# A nanobody against a YceI-like protein

The target is a YceI-like domain-containing protein from Chitinophaga, or possibly one domain of it.

Target sequence: MRTLTFILTIFCLLAFKAPAPRGVKWVVLNNILVRVSGSTNVNKFSCEIKNYPYRDTLICYQNNGSEIVRLSGKLEMAVFDFDCLDKMMTHDLRETLKANQHPSLRIALLSLQKYPAQNGAPEQLCGNVAIELAGVTKEMSLYLTTTTDDQKMIHMAGSKNIRFSDFGLVPPRKFGGMIRAKDDLVVSFQFNFKVID

Starting nanobody, numbered sequentially along the chain: QVQLQESGGGLVQAGGSLRLSCAASGRIFEILLSGWYRQAPGKERELVATIFFNGTTTYADSVRGRFTIARDNAKNTVYLQMNSLNPEDTAVYYCNAYLAEEDSDPIPNYWGQGTQVTVSS

Structure prediction before any mutation:
């Protein structure tokens, strides 16, 4: 009687242990696009990063009874990887972003309003991100257009208006101020993830 | 303003091909996500193909290998090349796009008016 009760108590304690936190892994795929677009008083420009050669993984957590997804992990890109298709403009972007002192652009996807639906229909989800650029970190909300497919892929795209001044940066000027970049920038992006069990 | 205009529908024999076009007009900055949907009589609208900002594509199983979605950013146009058509592909085809405009947040979503595709046996 006491020995069986002790064994049952041990098994009940083991059976009542909260399940280990279960994280769903999202592996970042190489094929990305990050485009920064802006204008000067005379023209428009855009600069792109097209590849994510790193093997980073985001881990998604969801509390019981909550739709909100929390994520851990960072996306890190080299500012030197931006290509503006013009050597002078690419050089000017790197200087403006203080690439020598702050060579990394870091993005942490902190949360999503819910886990992306698995039926493949596109949906727009509100998410929170932390962006570190030029040594300044800003948290912001943005809408993410998401699609999933039957190969455990998640496709995520968005566009956000930001400013140089949001990151303590000064818009570049050329030729004694005759050419002046506007403070407003549009960041458009596509990230793709593979879901791993 | 911003509008989506489909074209390229029509009548075609089984085994034939059609190319649908979806042209976005107005002040748009980027096509972040676009797709083709179809609705056959008496059925619900279904997703056929999707194309993303970076050119990533997805397809419904029923069209994989026969249909190809593509985009031309210079013309703000999305195409659906439909090959090896069969009568079950008969439907109204609708273009949908999430179009980033200056200062847009959330990203607005637009639908075309639809184009009829009829595949005869």
């Amino acid at each position: 009687m006491r020995t069986l009760t002790f064994i049952l108590t041990i098994f009940c304690l083991l059976a009542f242990k909260a399940p280990a936190p279960r994280g769903v892994k999202w592996v970042v795929l190489n094929n990305i696009l990050v485009r920064v677009s802006g204008s000067t008083n005379v023209n428009k420009f855009s600069c792109e990063i097209k590849n994510y050669p790193y093997r980073d993984t985001l881990i998604c957590y969801q509390n019981n009874g909550s739709e909100i997804v929390r994520l851990s992990g960072k996306l890190e890109m080299a500012v030197f990887d931006f290509d503006c298709l013009d050597k002078m403009m690419t050089h000017d972007l790197r200087e403006t972003l203080k690439a020598n002192q702050h060579p990394s652009l870091r993005i942490a996807l902190l949360s999503l309003q819910k886990y992306p639906a698995q039926n493949g229909a596109p949906e727009q989800l509100c998410g929170n991100v932390a962006i570190e650029l030029a040594g300044v970190t800003k948290e912001m909300s943005l809408y993410l257009t998401t699609t999933t497919d039957d190969q455990k892929m998640i496709h995520m795209a968005g566009s956000k208006n930001i400013r140089f001044s949001d990151f303590g940066l000064v818009p570049p000027r050329k030729f004694g101020g005759m050419i002046r970049a506007k403070d407003d920038l549009v960041v458009s992006f596509q990230f793709n993830f593979k879901v791993i069990d | 303003q911003v509008q989506l205009q489909e074209s390229g529908g029509g009548l075609v024999q089984a085994g034939g091909s059609l190319r649908l076009s979806c042209a976005a007009s107005g002040r748009i900055f980027e096509i972040l996500l676009s797709g083709w949907y179809r609705q056959a009589p008496g059925k619900e609208r279904e997703l056929v193909a999707t194309i993303f900002f970076n050119g990533t594509t997805t397809y419904a199983d029923s069209v994989r290998g026969r249909f190809t979605i593509a985009r031309d950013n210079a013309k703000n146009t999305v195409y659906l090349q439909m090959n090896s058509l069969n009568p079950e592909d008969t439907a109204v085809y609708y273009c949908n796009a999430y179009l980033a405009e200056e200062d847009s947040d959330p990203i607005p979503n637009y639908w075309g008016q639809g184009t009829q595709v009829t595949v005869s046996s």

Every structure and outcome here reflects how a computer model sees the interface, and none comes from an experiment.

## CDR2 and the target's strands

We begin in the nanobody's CDR2, changing F to Y at position 53. The original ring lies against the target's L33, R35, S188, F189 and Q190. The result is a large predicted loss.

Y53 still touches the target's L33 and forms a hydrogen bond to R35, but it leaves the rest of the patch. Tyrosine differs from phenylalanine only by a hydroxyl, so that polar tip is probably hard to accommodate here, even with a partner. We keep the starting design.

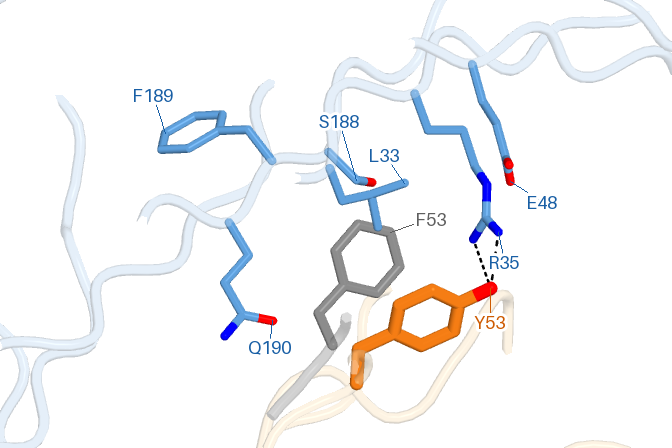
F to Y at position 53 near the target's L33, R35, S188, F189 and Q190, with the old side chain gray, the new one orange and target residues blue. Throughout, dashed lines are the polar contacts of just the one model drawn; the description keeps to bonds found in a majority of the models.

The next step pairs F to W at position 52, in CDR2, with D to G at position 103, in CDR3. F52 rests on the target's T147, H155 and Q190, while D103 hydrogen-bonds to its N161. Together they bring a predicted gain, and this becomes the best design so far.

W52 keeps the old contacts and extends across the target's T145, T146 and A157. G103 only grazes N161, and a salt bridge from the binder's R64 to the target's D150 disappears. The broader ring may cover the strands better, or glycine may relax CDR3; this step cannot tell us which.

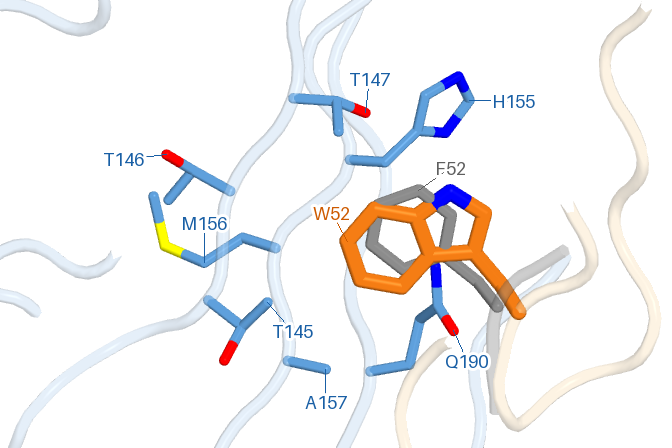
F to W at position 52, with the target's T145, T146, T147, H155, A157 and Q190.

## Contacts from CDR1 and CDR3

Building on W52 and G103, we change L to W at position 32, in CDR1, and Y to D at position 98, in CDR3. L32 touches the target's G158. Y98 lies against the target's P122, Q124 and T145 and hydrogen-bonds to the backbone of P122. Here the predicted loss is large, and we keep neither change.

W32 reaches the target's A157 and S188 as well as G158, but D98 hardly meets Q124 and T145. The binder's F29 also comes away from the target's S37 and V186. Replacing a broad ring with a short, charged group is a plausible cause, though the bulky tryptophan could also be displacing CDR1.

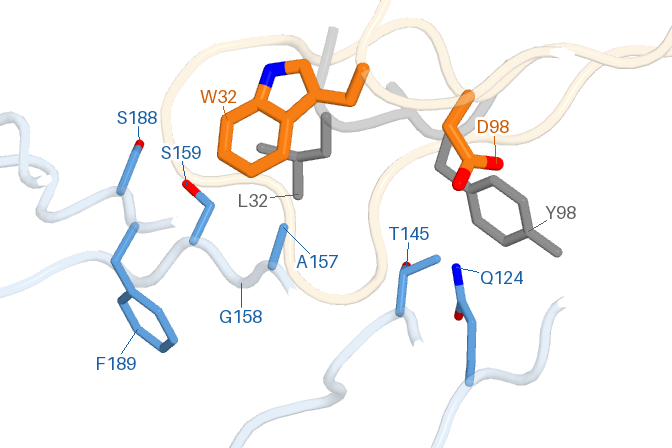
L to W at position 32 and Y to D at position 98, with the target's Q124, T145, A157, G158 and S188.

## Along CDR2 and neighboring loops

Now we try F to W at position 53, where the ring spans the target's L33, R35 and the stretch from S188 to Q190. Against the best design so far, the prediction is essentially unchanged, so F53 stays.

W53 holds only the target's L33 and R35, while the neighboring W52 picks up M156 and a hydrogen bond to T147. A bigger ring is therefore tolerated, which suggests that size alone was not tyrosine's problem.

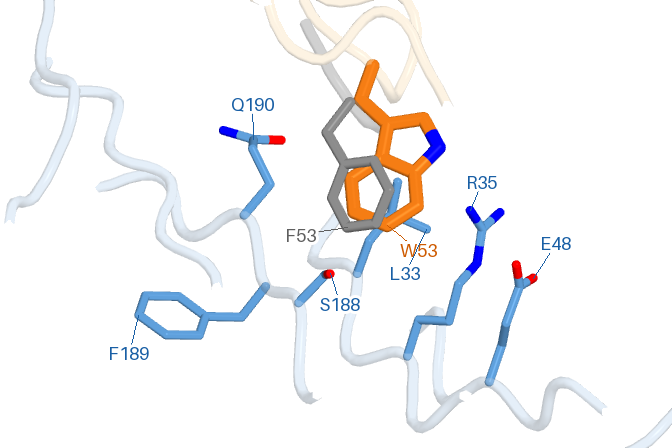
F to W at position 53, with the target's L33, R35, S188, F189 and Q190.

Farther along CDR2 comes T to D at position 58. The threonine just brushes the target's H155. We see neither a predicted gain nor a loss, and we leave it as threonine.

D58 finds no lasting partner. The binder's D61 no longer sits near the like-charged D150 of the target, but that brings no net benefit. Position 58 seems too peripheral for this swap to matter.

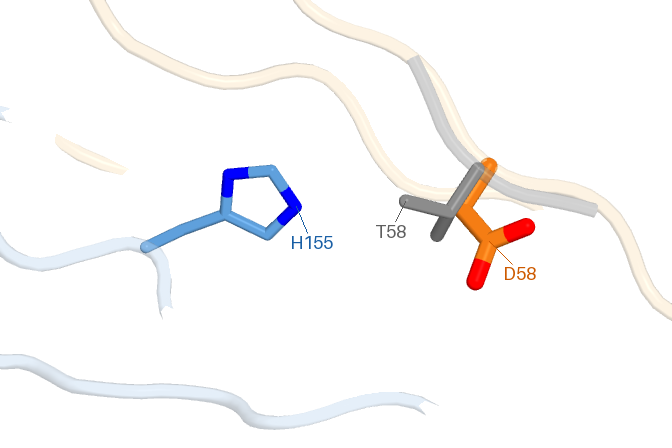
T to D at position 58, beside the target's H155.

This step combines F to Y at position 53 with D to F at position 105, in CDR3. F53 occupies its patch around the target's L33 and Q190. D105 makes a salt bridge with the target's K160 and a hydrogen bond to the backbone of Y143. A large predicted loss follows, and both changes are dropped.

The model cannot place this binder reliably, so there are no new contacts to interpret. Y53 was damaging by itself and is the natural suspect, which leaves the effect of F105 unknown.

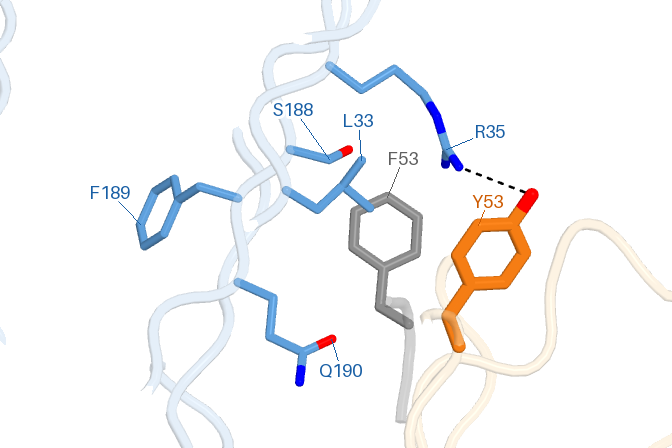
F to Y at position 53, with the target's L33, R35, S188, F189 and Q190.

Next we take E to D at position 30, in CDR1, and N to T at position 54, in CDR2. E30 forms a salt bridge with the target's R35. N54 hydrogen-bonds to the backbone of the target's N31 and touches its L33 and Q190. The predicted outcome is level with the best design so far, which we retain.

D30 preserves the salt bridge and adds a hydrogen bond to the target's S188. T54 lies along the target's N31, I32 and L33 and hydrogen-bonds to Q190. These conservative swaps appear to trade one workable polar arrangement for another.

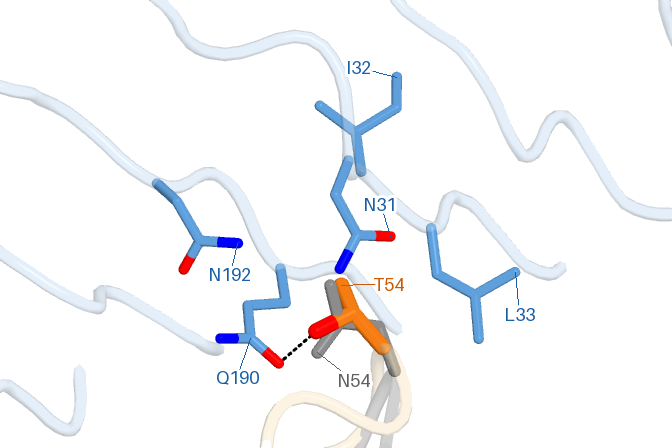
N to T at position 54, with the target's N31, I32, L33, Q190 and N192.

## The surfaces around P122 and T145

Back in CDR3, we change Y to P at position 98, replacing the ring that covers the target's P122, Q124 and T145 and bonds to the P122 backbone. This gives a predicted loss, so the tyrosine remains.

P98 makes only glancing contact with Q124 and T145, and the hydrogen bond is gone. With no other change involved, we can infer that tyrosine's reach and hydroxyl are useful, although proline may also constrain the loop unfavorably.

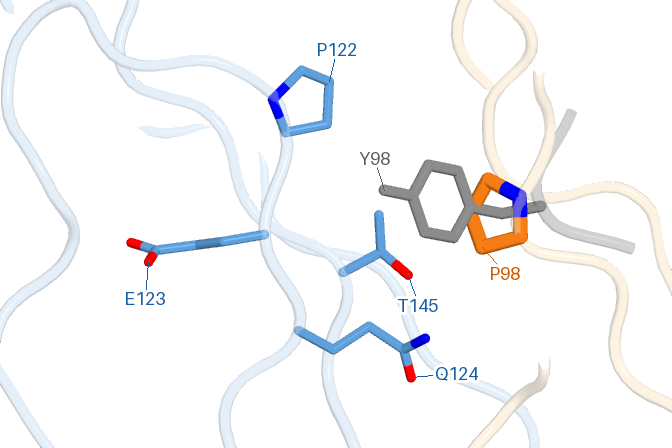
Y to P at position 98, with the target's P122, E123, Q124 and T145.

What about W to L at position 52? The tryptophan spreads over the target's T145, T146, T147, H155, A157 and Q190. The prediction holds steady, and we carry on with W52.

L52 touches only H155 and Q190, while the binder's L33 reaches the target's T147, perhaps compensating. A smaller hydrophobic side chain seems sufficient, so we should be wary of crediting the earlier gain to tryptophan's wide footprint.

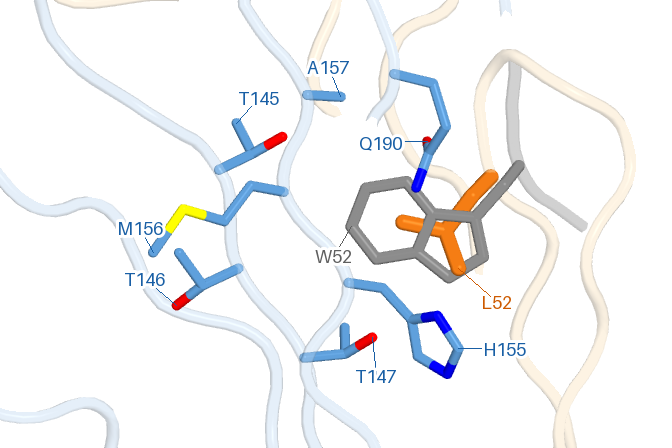
W to L at position 52, with the target's T145, T146, T147, H155, A157 and Q190.

## CDR3 beside Q124 and Y143

Here we make Y to L at position 98 and P to F at position 106. Y98 bridges the target's P122, Q124 and T145, and P106 rests on the target's Y143. The pair comes out as a predicted loss and is set aside.

L98 retains only T145, while F106 touches Y143 much as proline did. The binder's D105 shifts its hydrogen bonding from the target's Y143 to N161. We cannot separate the changes, but the result fits the idea that position 98 needs to reach P122.

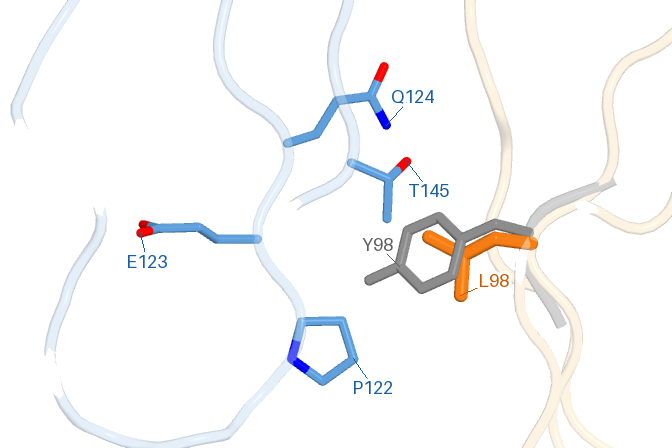
Y to L at position 98, with the target's P122, E123, Q124 and T145.

We move to P to L at position 108, where the proline has no consistent contact with the target. There is no appreciable predicted change, and proline stays.

L108 merely skims the target's Q124. It probably sits too far out for its extra hydrophobic surface to be useful.

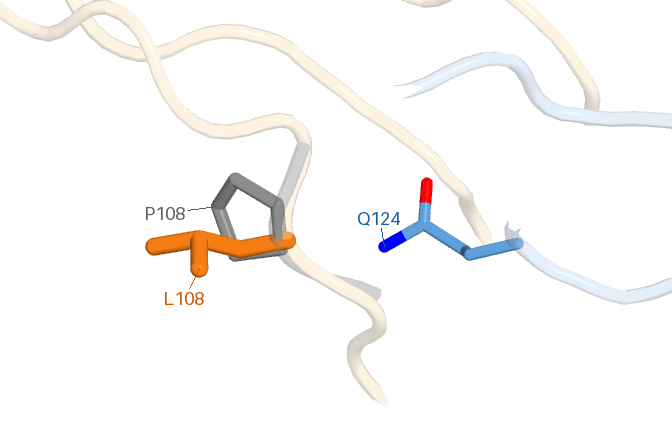
P to L at position 108, near the target's Q124.

Next door we change I to Y at position 107. The isoleucine's contribution is a hydrogen bond from its backbone to the target's Q124. In the prediction it is a draw, so I107 is kept.

Y107 preserves that bond, lies against the target's Q124, Y143, G158 and S159, and hydrogen-bonds to the backbones of Y143 and S159. The binder's D105 loses its own bond to Y143, but the contacts do not really explain why so much added surface yields nothing.

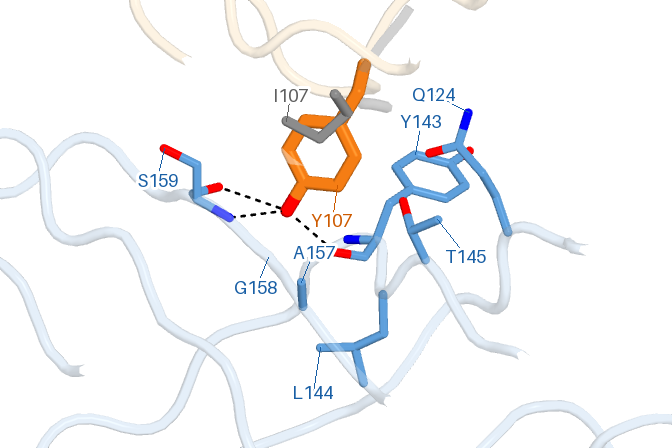
I to Y at position 107, with the target's Q124, Y143, G158 and S159.

Now come D to S at position 105 and P to G at position 106. D105 pairs with the target's K160 and bonds to the Y143 backbone, while P106 leans on Y143. Again the predicted result stays about where it was, and we adopt neither.

Both new residues are nearly out of contact, and the binder's I107 settles against the target's Y143 and L144. This stretch appears able to rearrange, making the salt bridge dispensable.

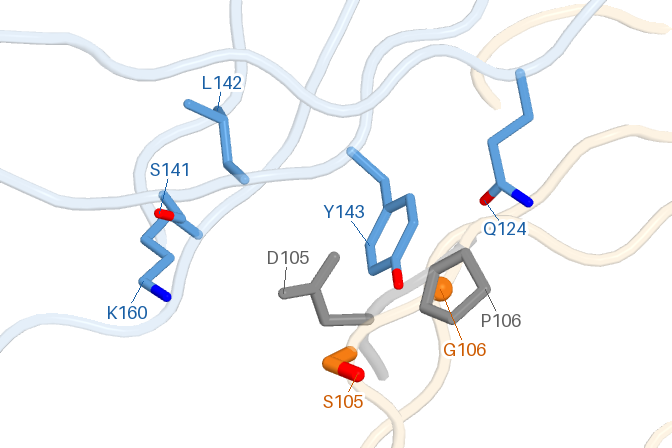
D to S at position 105 and P to G at position 106, with the target's Q124, Y143 and K160.

## Hydrophobic side chains across the interface

We change F to I at position 53, together with A to V at position 100, in CDR3. F53 covers the target's L33, R35, S188, F189 and Q190, whereas A100 scarcely reaches the target's S159. This yields a predicted gain, and both changes join the best design so far.

I53 touches just the target's L33, and V100 now sits against S159. The binder's E30 gains a hydrogen bond to the target's S188, and its L32 reaches A157. A compact residue at 53 may let CDR1 settle closer, or valine may fill a gap; neither is tested alone. Since isoleucine also gives up most of the ring's contacts, their loss alone is unlikely to explain tyrosine's poor showing.

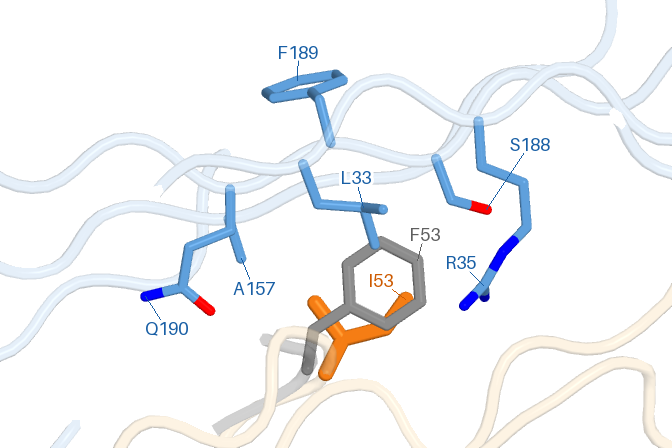
F to I at position 53, with the target's L33, R35, A157, S188, F189 and Q190.

With I53 and V100 in place, we try L to V at position 33, in CDR1. The binder's leucine currently touches only the target's P122. Another predicted gain results, and we keep the valine.

V33 contacts both P122 and T145. The binder's T50 and W52 also reach P122, and its framework residue L47 meets the target's G120. The shorter side chain probably lets this target loop nestle closer to the nanobody.

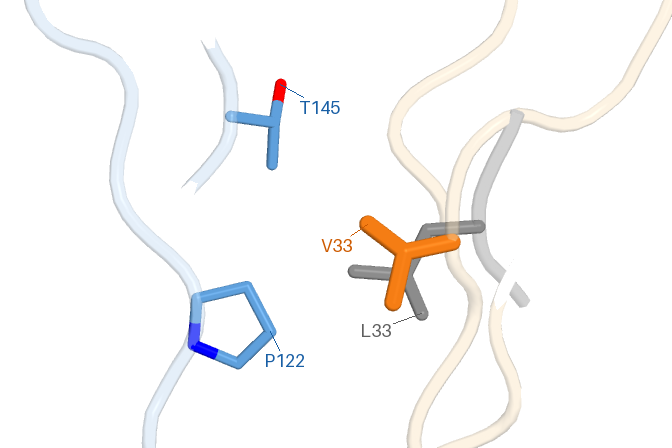
L to V at position 33, with the target's P122 and T145.

## The whole interface

The best design overall carries V33, W52, I53, V100 and G103. It shows a large predicted gain over the start, and its modelled interface is confident.

Final sequence: QVQLQESGGGLVQAGGSLRLSCAASGRIFEILVSGWYRQAPGKERELVATIWINGTTTYADSVRGRFTIARDNAKNTVYLQMNSLNPEDTAVYYCNAYLVEEGSDPIPNYWGQGTQVTVSS

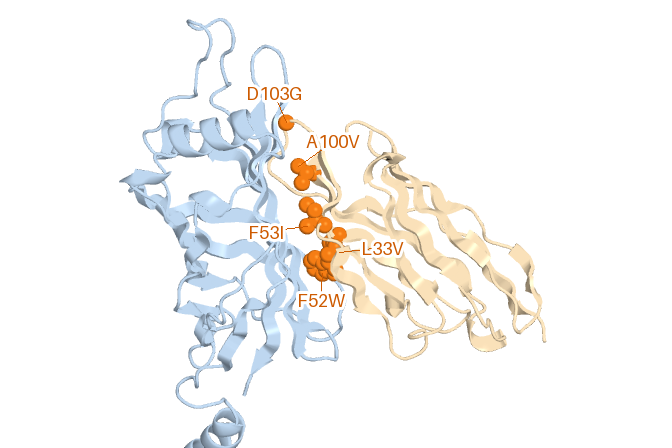
The final complex, with the target pale blue, the binder pale orange and side chains that differ from the start as orange spheres.

So what does this target want? The predictions favor close, largely hydrophobic packing on its strands and the loop around P122. In the binder, that means tyrosine at 98 to reach the P122 backbone and compact valine at 33 against P122 and T145. Position 52 takes a hydrophobic residue over H155 and Q190, with leucine doing about as well as tryptophan. Position 53 suits a largely nonpolar side chain against the target's L33. I53 and V100 are supported only as a pair, and G103 only alongside the change at 52.

Around this core, the modelled interface keeps an acidic residue at binder position 30 facing the target's R35, a small polar residue at 54 near N31 and Q190, and a backbone hydrogen bond from 107 to Q124.

The predictions argue against tyrosine at 53 and against shortening the side chain at 98. They show no benefit from the changes tried at 58 or from 105 to 108, even where contacts multiply. What they seem to favor is side chains sized to let their neighbors reach the target too.